Researcher: The target is the ribosomal processing cysteine protease Prp from Cohnella.

Target sequence: MVTITIYRGRDDRIKRFSVTGHAMYDDPGKDIVCAGVSAITVGAVNAIEKLTGLVPEADMKSGWLSATAPQSEEAYRNDQVQLLLEGMIVGLESIVEQYRKHVKIKHALAKEGG

Starting antibody Fv, with each chain numbered sequentially: VH: QVQLQQSGADLVRPGASVKLSCTASGFDIFYSYIHWVKQRPEQGLEWIGRINSFLGNIKYAPKFQDKATLTADTSSNTAYLQLSSLTSEDTAVYYCGRINKDDSWGQGTTLTVSS VL: DIVMTQSQKLMSTSVGDRVSITCKASQIIVKNLAWYQQKPGQSPKPLIYLASTRHTGVPDRFTGSGSGTDFTLTINNVQSDDLADYFCLQYNTLPFTFGAGTKLELK

A model of the two together, with the target as the first chain:
């Protein structure tokens, strides 16, 4: 079971996402899910950096990825980050529609403070 | 437990190329950003670039775009910095490392470019 | 490129003093700011990340503060082992950029 968790603030903006559980089984349907989820989430991290110049804080290891949306003084850059992350979610939803037994998307409130 | 072991000091001639190595132990470079930094005594620290093999992400500071090439060999857990068309301006100590919460640095490699 | 300015190039201090080293960013970088200590012949030693979080093993007399553009590394009760160069690094926006450094020495 691959789980994508989207963390939003009270303003409904995406603050962080995580991907867990994608390296566990030899199911052919799971292999397609793991490849698709990785391509979309890794693609989003790379797109944010390349298209906005802002560096997401990303942590990764086998079977796990976490990325934090970067921030800028320029509001339009922050809006670009949000659009790219919302696009990532739309792509992931397409996978969930076809592979519900292997992947789910969760939504959570982002932890404040720090 | 975490270590970044860099290749030894090198003396090279202008116009040549050199490939500096950085071997990690205690973590897997495949999932890590490995950064490279140049230090000259009077010019301070300059960020060259970084590589992350899992993301397929290689970035260079604009100053080093045509000078440096970053590669990694995940089977040997080793990152490489190749410097081309060497000049006296490339004489420096070069560090590899990780930044942020997992911050760790190699011991540095002294490169001397001399005729 | 974001310019990181450490306006104090050299600071003289005495053992037991409190010293504040400043770093100013040319643009807002929120909290993606690190501090390093470097002694002659050694690689940089990480002190602080995320502006205020101490790395493991760093004495609590080292304190990082600030956000946005104005950042400070404070050393309370300076000891002779603290005599070194101190650099800030912003890692918010590519390319990453260092301050020019502040050398701390004894009076």
């Amino acid at each position: 079971m691959v789980t994508i968790t989207i963390y939003r603030g009270r303003d409904d903006r995406i603050k962080r996402f995580s991907v867990t559980g994608h390296a566990m089984y030899d199911d052919p349907g799971k292999d397609i899910v793991c490849a698709g989820v990785s391509a979309i989430t890794v693609g989003a991290v790379n797109a944010i950096e390349k298209l906005t110049g802002l560096v997401p804080e990303a942590d990764m290891k086998s079977g796990w990825l976490s990325a934090t949306a970067p921030q800028s003084e320029e509001a339009y850059r922050n809006d670009q980050v949000q659009l790219l992350l919302e696009g990532m979610i739309v792509g992931l939803e397409s996978i969930v529609e076809q592979y519900r037994k292997h992947v789910k998307i969760k939504h959570a409130l982002a932890k404040e403070g720090g | 437990q975490v270590q970044l072991q860099q290749s030894g000091a090198d003396l090279v001639r202008p116009g040549a190329s050199v490939k500096l190595s950085c071997t990690a132990s205690g973590f897997d470079i495949f999932y890590s950003y490995i950064h490279w930094v140049k230090q000259r005594p009077e010019q301070g620290l300059e960020w060259i670039g970084r590589i992350n093999s899992f993301l397929g992400n290689i970035k260079y500071a604009p100053k080093f775009q045509d000078k440096a090439t970053l590669t990694a060999d995940t089977s040997s857990n080793t990152a490489y910095l190749q410097l081309s068309s060497l000049t006296s301006e490339d004489t420096a100590v070069y560090y590899c490392g990780r930044i942020n919460k997992d911050d760790s640095w190699g011991q540095g490699t002294t490169l001397t470019v001399s005729s | 490129d974001i310019v990181m300015t450490q306006s104090q190039k050299l600071m003289s201090t005495s053992v037991g003093d409190r010293v504040s080293i400043t770093c100013k960013a040319s643009q807002i970088i929120v909290k993606n700011l690190a501090w390093y200590q470097q002694k002659p012949g050694q690689s940089p030693k990480p002190l602080i990340y995320l502006a205020s979080t101490r790395h493991t093993g760093v004495p609590d007399r080292f304190t990082g503060s600030g956000s946005g553009t104005d950042f400070t590394l404070t050393i309370n009760n300076v000891q002779s082992d603290d005599l070194a160069d101190y650099f800030c690094l912003q890692y918010n926006t590519l390319p990453f950029t260092f301050g020019a450094g502040t050398k701390l020495e004894l009076k």

Modeller: Every structure here is predicted, and every binding outcome is computed from those structures rather than measured.

Researcher: Take H:D102N in the heavy chain with L:N92L in the light chain. H:Asp102 sits near the target's Asp59, and L:Asn92 makes a backbone-to-backbone hydrogen bond with target Val55. Would this mutant be predicted to bind less well than the starting design?

Modeller: No, it is predicted to bind better, and it becomes the template. H:Asn102 hydrogen-bonds to Asp59, replacing a close approach of like charges. L:Leu92 keeps the backbone bond and adds packing against target Leu54, while H:Lys59 loses contact with target Glu49. Relieving repulsion and adding hydrophobic contact could both help, but this mutant cannot separate them.

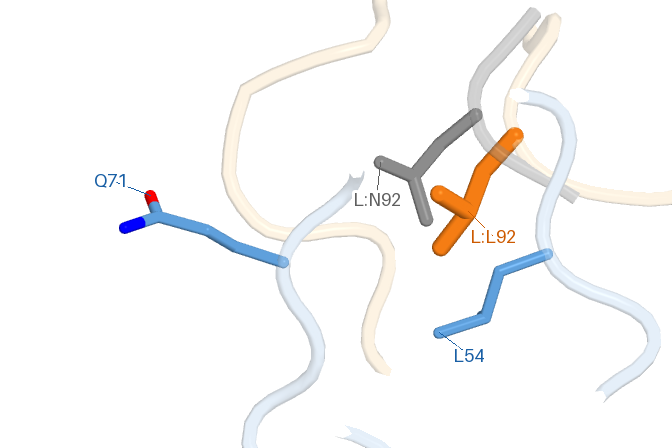
L:N92L near target Leu54 and Gln71, with the old side chain in gray, the new one in orange and target residues in blue. Dashes in these pictures mark polar contacts in a single prediction; the discussion ignores those that don't recur across predictions.

Researcher: In CDR-H2, H:Leu55 rests against target Val42 and Met60 and has a backbone hydrogen bond to Asn46. Is H:L55Y predicted to make the binder stickier?

Modeller: No, predicted binding is far weaker, and the template stays. No reliable bound arrangement emerges. I infer that the space between the target's helix and strand suits leucine but cannot take a long, rigid aromatic ring.

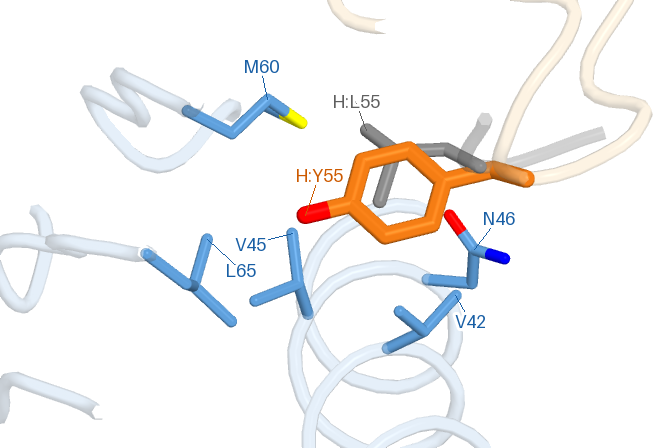
H:L55Y with target Val42, Val45, Asn46, Met60 and Leu65.

Researcher: L:Phe96, in CDR-L3, leans on target Val55. Does L:F96L reduce predicted binding?

Modeller: No, binding holds in the prediction, so the template is unchanged. Leucine makes no consistent contact with the target, which suggests that the ring's contact with Val55 contributes little.

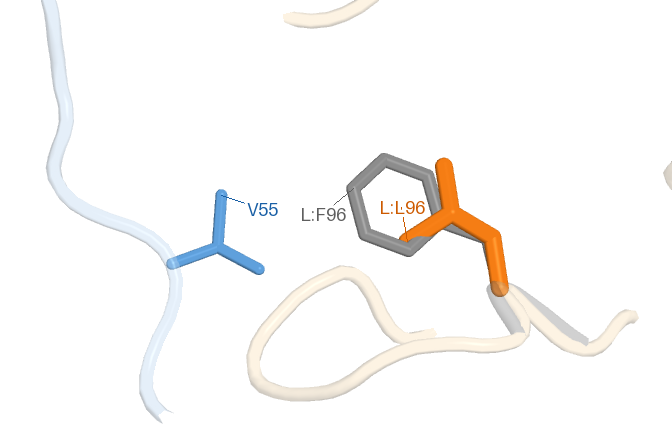
L:F96L with target Val55.

Researcher: L:Val30, in CDR-L1, grazes the target loop at Gln71 and Glu73. Would the L:V30H mutant be expected to bind less well than the template?

Modeller: Yes, it is predicted to bind less well, and it is set aside. Histidine does pack against Gln71, so the contacts alone don't explain the loss. Its ring may be awkwardly large for this spot.

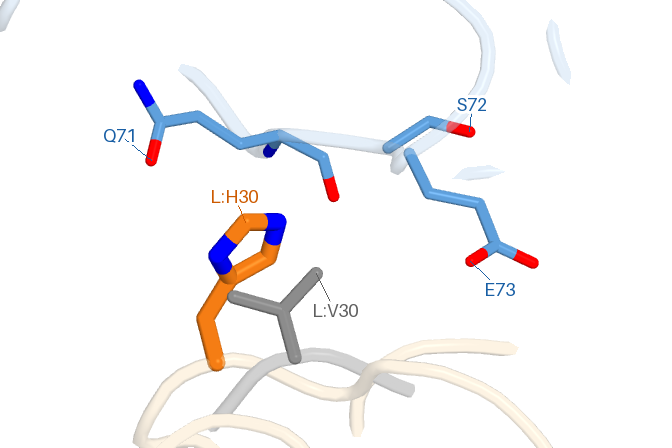
L:V30H with target Gln71, Ser72 and Glu73.

Researcher: H:Asn100, in CDR-H3, hydrogen-bonds to Glu57 on the target's strand. Is H:N100Q likely to make the modelled binder stickier?

Modeller: No, predicted binding is about the same, and asparagine stays. The longer glutamine lies against Glu57 without the hydrogen bond, and H:Asn57 loses its bond to target Glu49. Either the packing compensates or those bonds count for little.

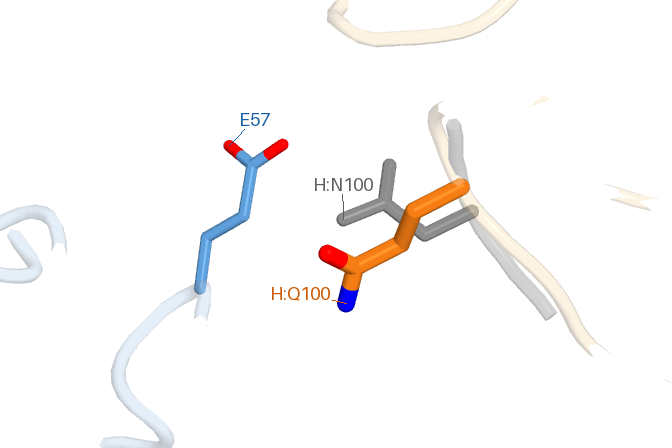
H:N100Q with target Glu57.

Researcher: Consider H:Y33L, L:T93V and L:L94S together. H:Tyr33 packs against target Met60, L:Thr93 brushes Gly53, Leu54 and Val55, and L:Leu94 sits against Val55. Do they reduce predicted binding?

Modeller: Yes, by a wide margin, and none is kept. The complex can no longer be modelled with confidence. Trimming side chains at both Met60 and Val55 could strip hydrophobic contact from both chains at once, but no single mutation can be blamed.

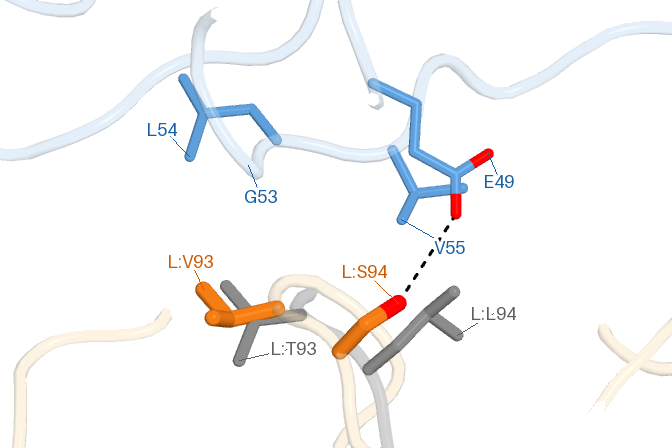
L:L94S and L:T93V with target Glu49, Gly53, Leu54 and Val55.

Researcher: L:Asn32 makes only glancing contact with target Val55. Would the L:N32S mutant be predicted to bind less well?

Modeller: No, about as well in the prediction, and the template stands. Serine has no lasting contact with the target, and H:Asn100 loses its hydrogen bond to target Glu57. That again suggests this bond is dispensable.

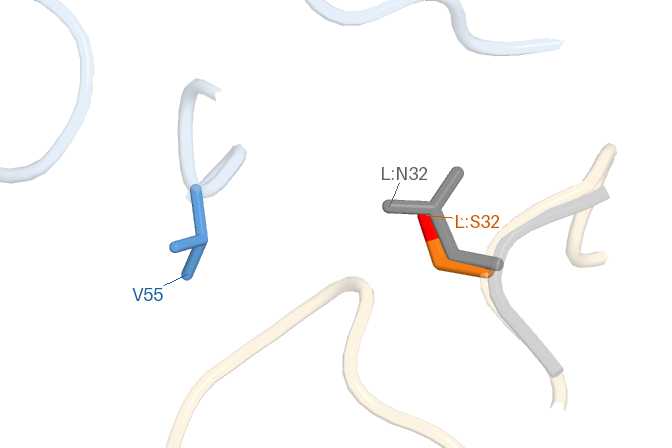
L:N32S with target Val55.

Researcher: H:Phe54, in CDR-H2, packs against target Val42 and Met60. Is H:F54Y expected to make the binder stickier?

Modeller: Yes, it is predicted to be stickier, and this mutant is the new template. Tyrosine keeps both contacts, as expected of a ring of the same shape. Its hydroxyl might suit the polar edge of the patch near target Ser38, but no new bond appears in this structure, so the contacts leave the gain unexplained.

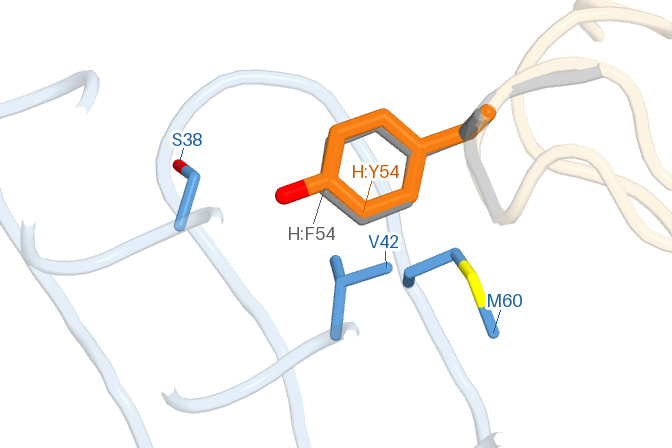
H:F54Y with target Ser38, Val42 and Met60.

Researcher: L:Leu92 has its side chain against target Leu54 and its backbone bonded to Val55. Does L:L92S reduce predicted binding?

Modeller: Yes, the prediction is weaker, so leucine stays. Serine keeps the backbone bond but loses the packing on Leu54. Because this mutation comes alone, it suggests that the hydrophobic side chain contributes something beyond the backbone pairing.

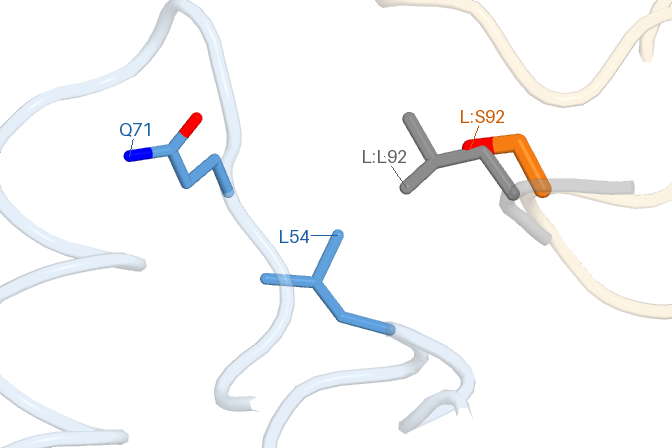
L:L92S with target Leu54 and Gln71.

Researcher: H:Asn52 just reaches target Met60, and L:Tyr91 just reaches target Val55. Would a mutant with H:N52F and L:Y91R be predicted to bind less well?

Modeller: Yes, it is predicted to bind far less well, and both are dropped. There is no dependable placement on the target. Phenylalanine might crowd CDR-H2, or arginine might bring a charge into hydrophobic surroundings; the pair doesn't tell us which, if either.

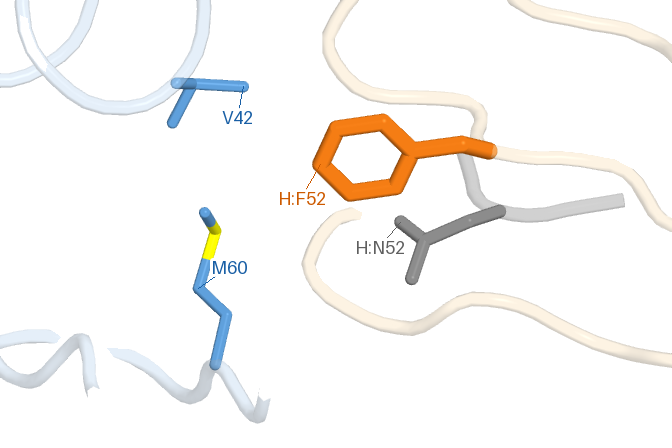
H:N52F with target Val42 and Met60.

Researcher: What about L:Y91S alone, replacing that tyrosine at the fringe of target Val55? Is it predicted to make the binder stickier?

Modeller: Yes, stickier in the prediction, and the template takes it on. Serine still only skims Val55, but over in the heavy chain H:Tyr54 now hydrogen-bonds to target Ser38. A smaller residue may let the Fv settle differently, which would be an indirect effect.

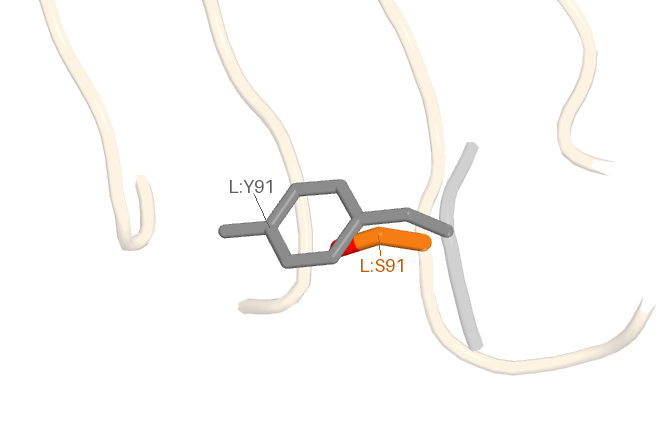
L:Y91S, with no target residue close enough to be drawn.

Researcher: H:Ile29, in CDR-H1, has no consistent contact with the target. Does H:I29V reduce predicted binding?

Modeller: No, it increases predicted binding and is carried forward. Valine makes no regular contact either, and the bond from H:Tyr54 to target Ser38 disappears, so the contacts don't account for the gain. A subtle change in how the loop packs is one possibility.

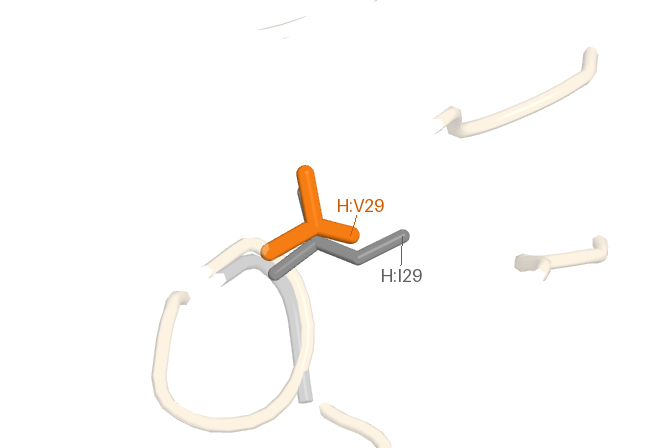
H:I29V, with no target residue near enough to show.

Researcher: Take H:Y33I, H:Y54S and H:N102S. H:Tyr33 now lightly touches target Val45, Ala58 and Met60, H:Tyr54 covers Val42 and Met60, and H:Asn102 bonds to Asp59. Would this mutant be expected to bind less well?

Modeller: Yes, predicted binding is far poorer, and the template is retained. No trustworthy complex forms in the model. Removing two aromatic rings around Met60 while shortening the partner of Asp59 may take away too much, though the individual costs are unknown.

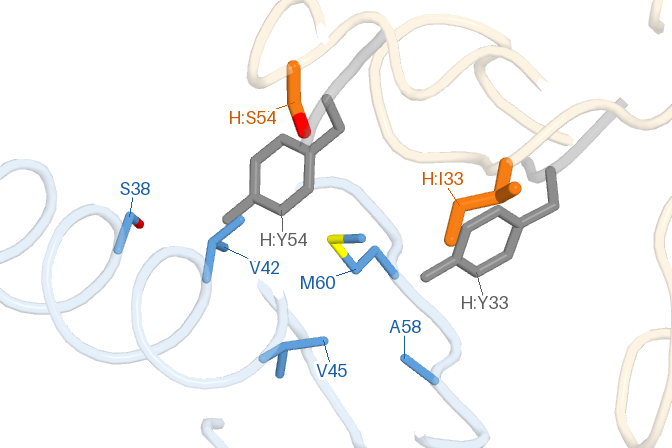
H:Y54S and H:Y33I with target Ser38, Val42, Val45, Ala58 and Met60.

Researcher: H:Asp28, also in CDR-H1, makes no regular contact with the target. Is H:D28E predicted to make the binder stickier?

Modeller: No, predicted binding is essentially unchanged, and aspartate stays. Glutamate keeps the same charge and also finds no stable partner on the target, so the extra length probably has little to act on.

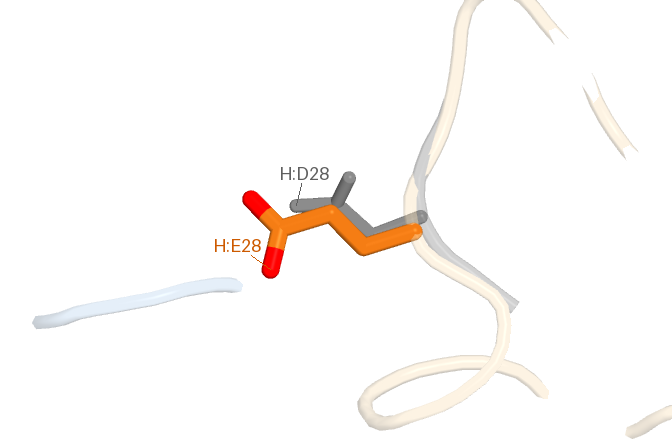
H:D28E, with no target residue within drawing range.

Researcher: Consider H:N52L, H:N102T and L:L92N. H:Asn52 grazes target Met60, H:Asn102 bonds to Asp59, and L:Leu92 packs on Leu54 while pairing with the backbone of Val55. Do these reduce predicted binding?

Modeller: Yes, sharply, and all are discarded. The model gives no convincing bound position. Losing leucine at L:92 probably costs something, as it does with serine. But the starting design has asparagine there and still docks, so the heavy-chain mutations may well contribute.

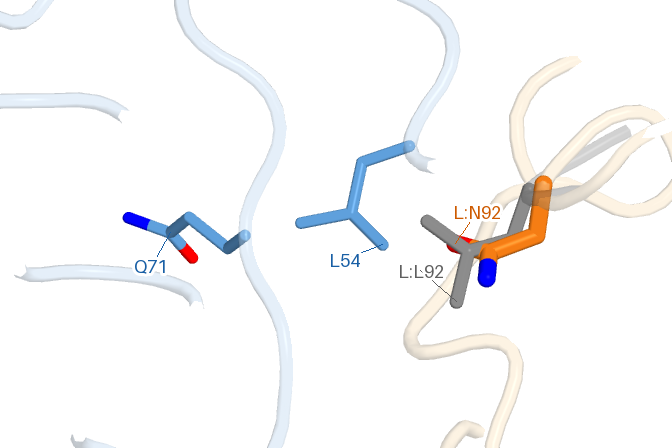
L:L92N with target Leu54 and Gln71.

Researcher: L:Phe96 still rests on target Val55. Would the L:F96I mutant be predicted to bind less well than the template?

Modeller: No, about as well by prediction, and the template remains. Like leucine, isoleucine loses steady contact with Val55. Both results suggest that a smaller hydrophobic residue is enough here.

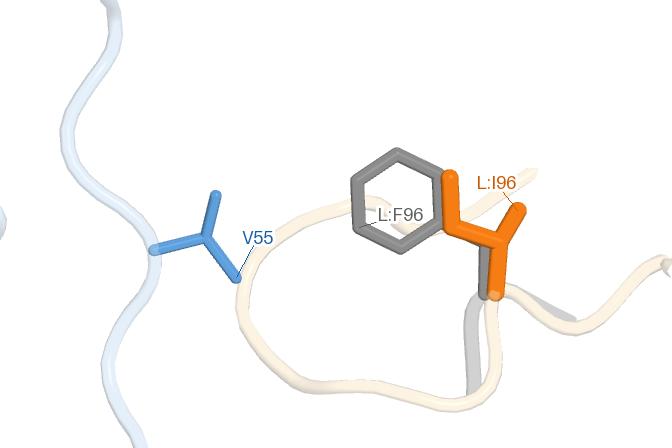
L:F96I with target Val55.

Researcher: Now H:L55Y, H:K101Y and L:T93Q. H:Leu55 packs against target Val42, Val45 and Met60, with its backbone bond to Asn46. H:Lys101 brushes Glu57 and Asp59, and L:Thr93 brushes Gly53, Leu54 and Val55. Is this mutant predicted to be stickier?

Modeller: No, it is predicted to be far less sticky, and nothing is kept. Its position on the target is unresolved. H:L55Y alone has that effect on an earlier template, so it could suffice here, and we learn little about the other two.

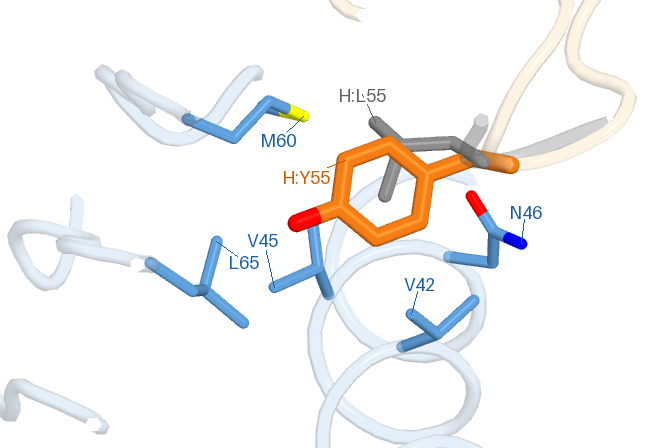
H:L55Y laid onto the earlier design's pose, with target Val42, Val45, Asn46, Met60 and Leu65.

Researcher: Take L:I28Y, L:V30N and L:F96I. L:Ile28 packs against target Glu73, L:Val30 now against Ser72, and L:Phe96 against Val55. Do these reduce predicted binding?

Modeller: No, they increase predicted binding, and all three enter the template. L:Tyr28 spans target Ser72 and Glu73, L:Asn30 lightly touches Gln71, and L:Ile96 has no steady contact. H:Tyr54 regains its bond to target Ser38. Since L:F96I alone is neutral, the gain probably involves CDR-L1, perhaps through broader coverage of this polar loop, but its two mutations can't be separated.

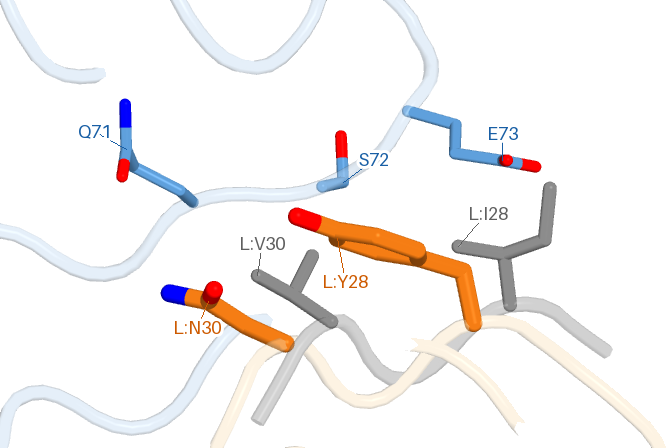
L:I28Y and L:V30N with target Gln71, Ser72 and Glu73.

Researcher: Which design is best overall?

Modeller: That last mutant, which has a confidently modelled interface and is predicted to bind far better than the starting design. It carries H:I29V, H:F54Y, H:D102N, L:I28Y, L:V30N, L:Y91S, L:N92L and L:F96I.

Final sequence: VH: QVQLQQSGADLVRPGASVKLSCTASGFDVFYSYIHWVKQRPEQGLEWIGRINSYLGNIKYAPKFQDKATLTADTSSNTAYLQLSSLTSEDTAVYYCGRINKNDSWGQGTTLTVSS VL: DIVMTQSQKLMSTSVGDRVSITCKASQYINKNLAWYQQKPGQSPKPLIYLASTRHTGVPDRFTGSGSGTDFTLTINNVQSDDLADYFCLQSLTLPITFGAGTKLELK

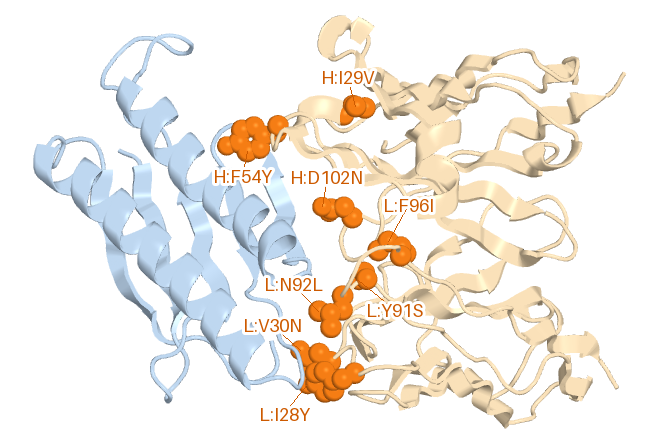
The whole final complex, with the target in pale blue, the binder in pale orange and side chains that differ from the start as orange spheres.

Researcher: What does this target want from a binder?

Modeller: The predictions favor well-fitted hydrophobic contact in two places. Target Val42 and Met60 take tyrosine at H:54 and leucine at H:55, with H:Tyr31 lying along Met60 to Ser62. Target Leu54 and Val55 take leucines at L:92 and L:94, together with a backbone hydrogen bond from L:92.

Polar partners surround these patches. H:Arg50 forms a salt bridge with target Glu49, and H:Asn57 bonds to Asn46 and Glu49, though neither binder residue is varied here. The best design also places neutral asparagine rather than aspartate opposite target Asp59, and L:Tyr28 against Ser72 and Glu73, each introduced alongside other mutations. Serine is favored at L:91 and valine at H:29, apparently for indirect reasons, while H:28, H:100, L:32 and L:96 tolerate the modest changes tried.

The predictions argue against tyrosine at H:55, histidine at L:30 and serine at L:92. Combinations that enlarge H:Asn52 or replace H:Tyr33 also fare very poorly in the models, although neither change is ever isolated.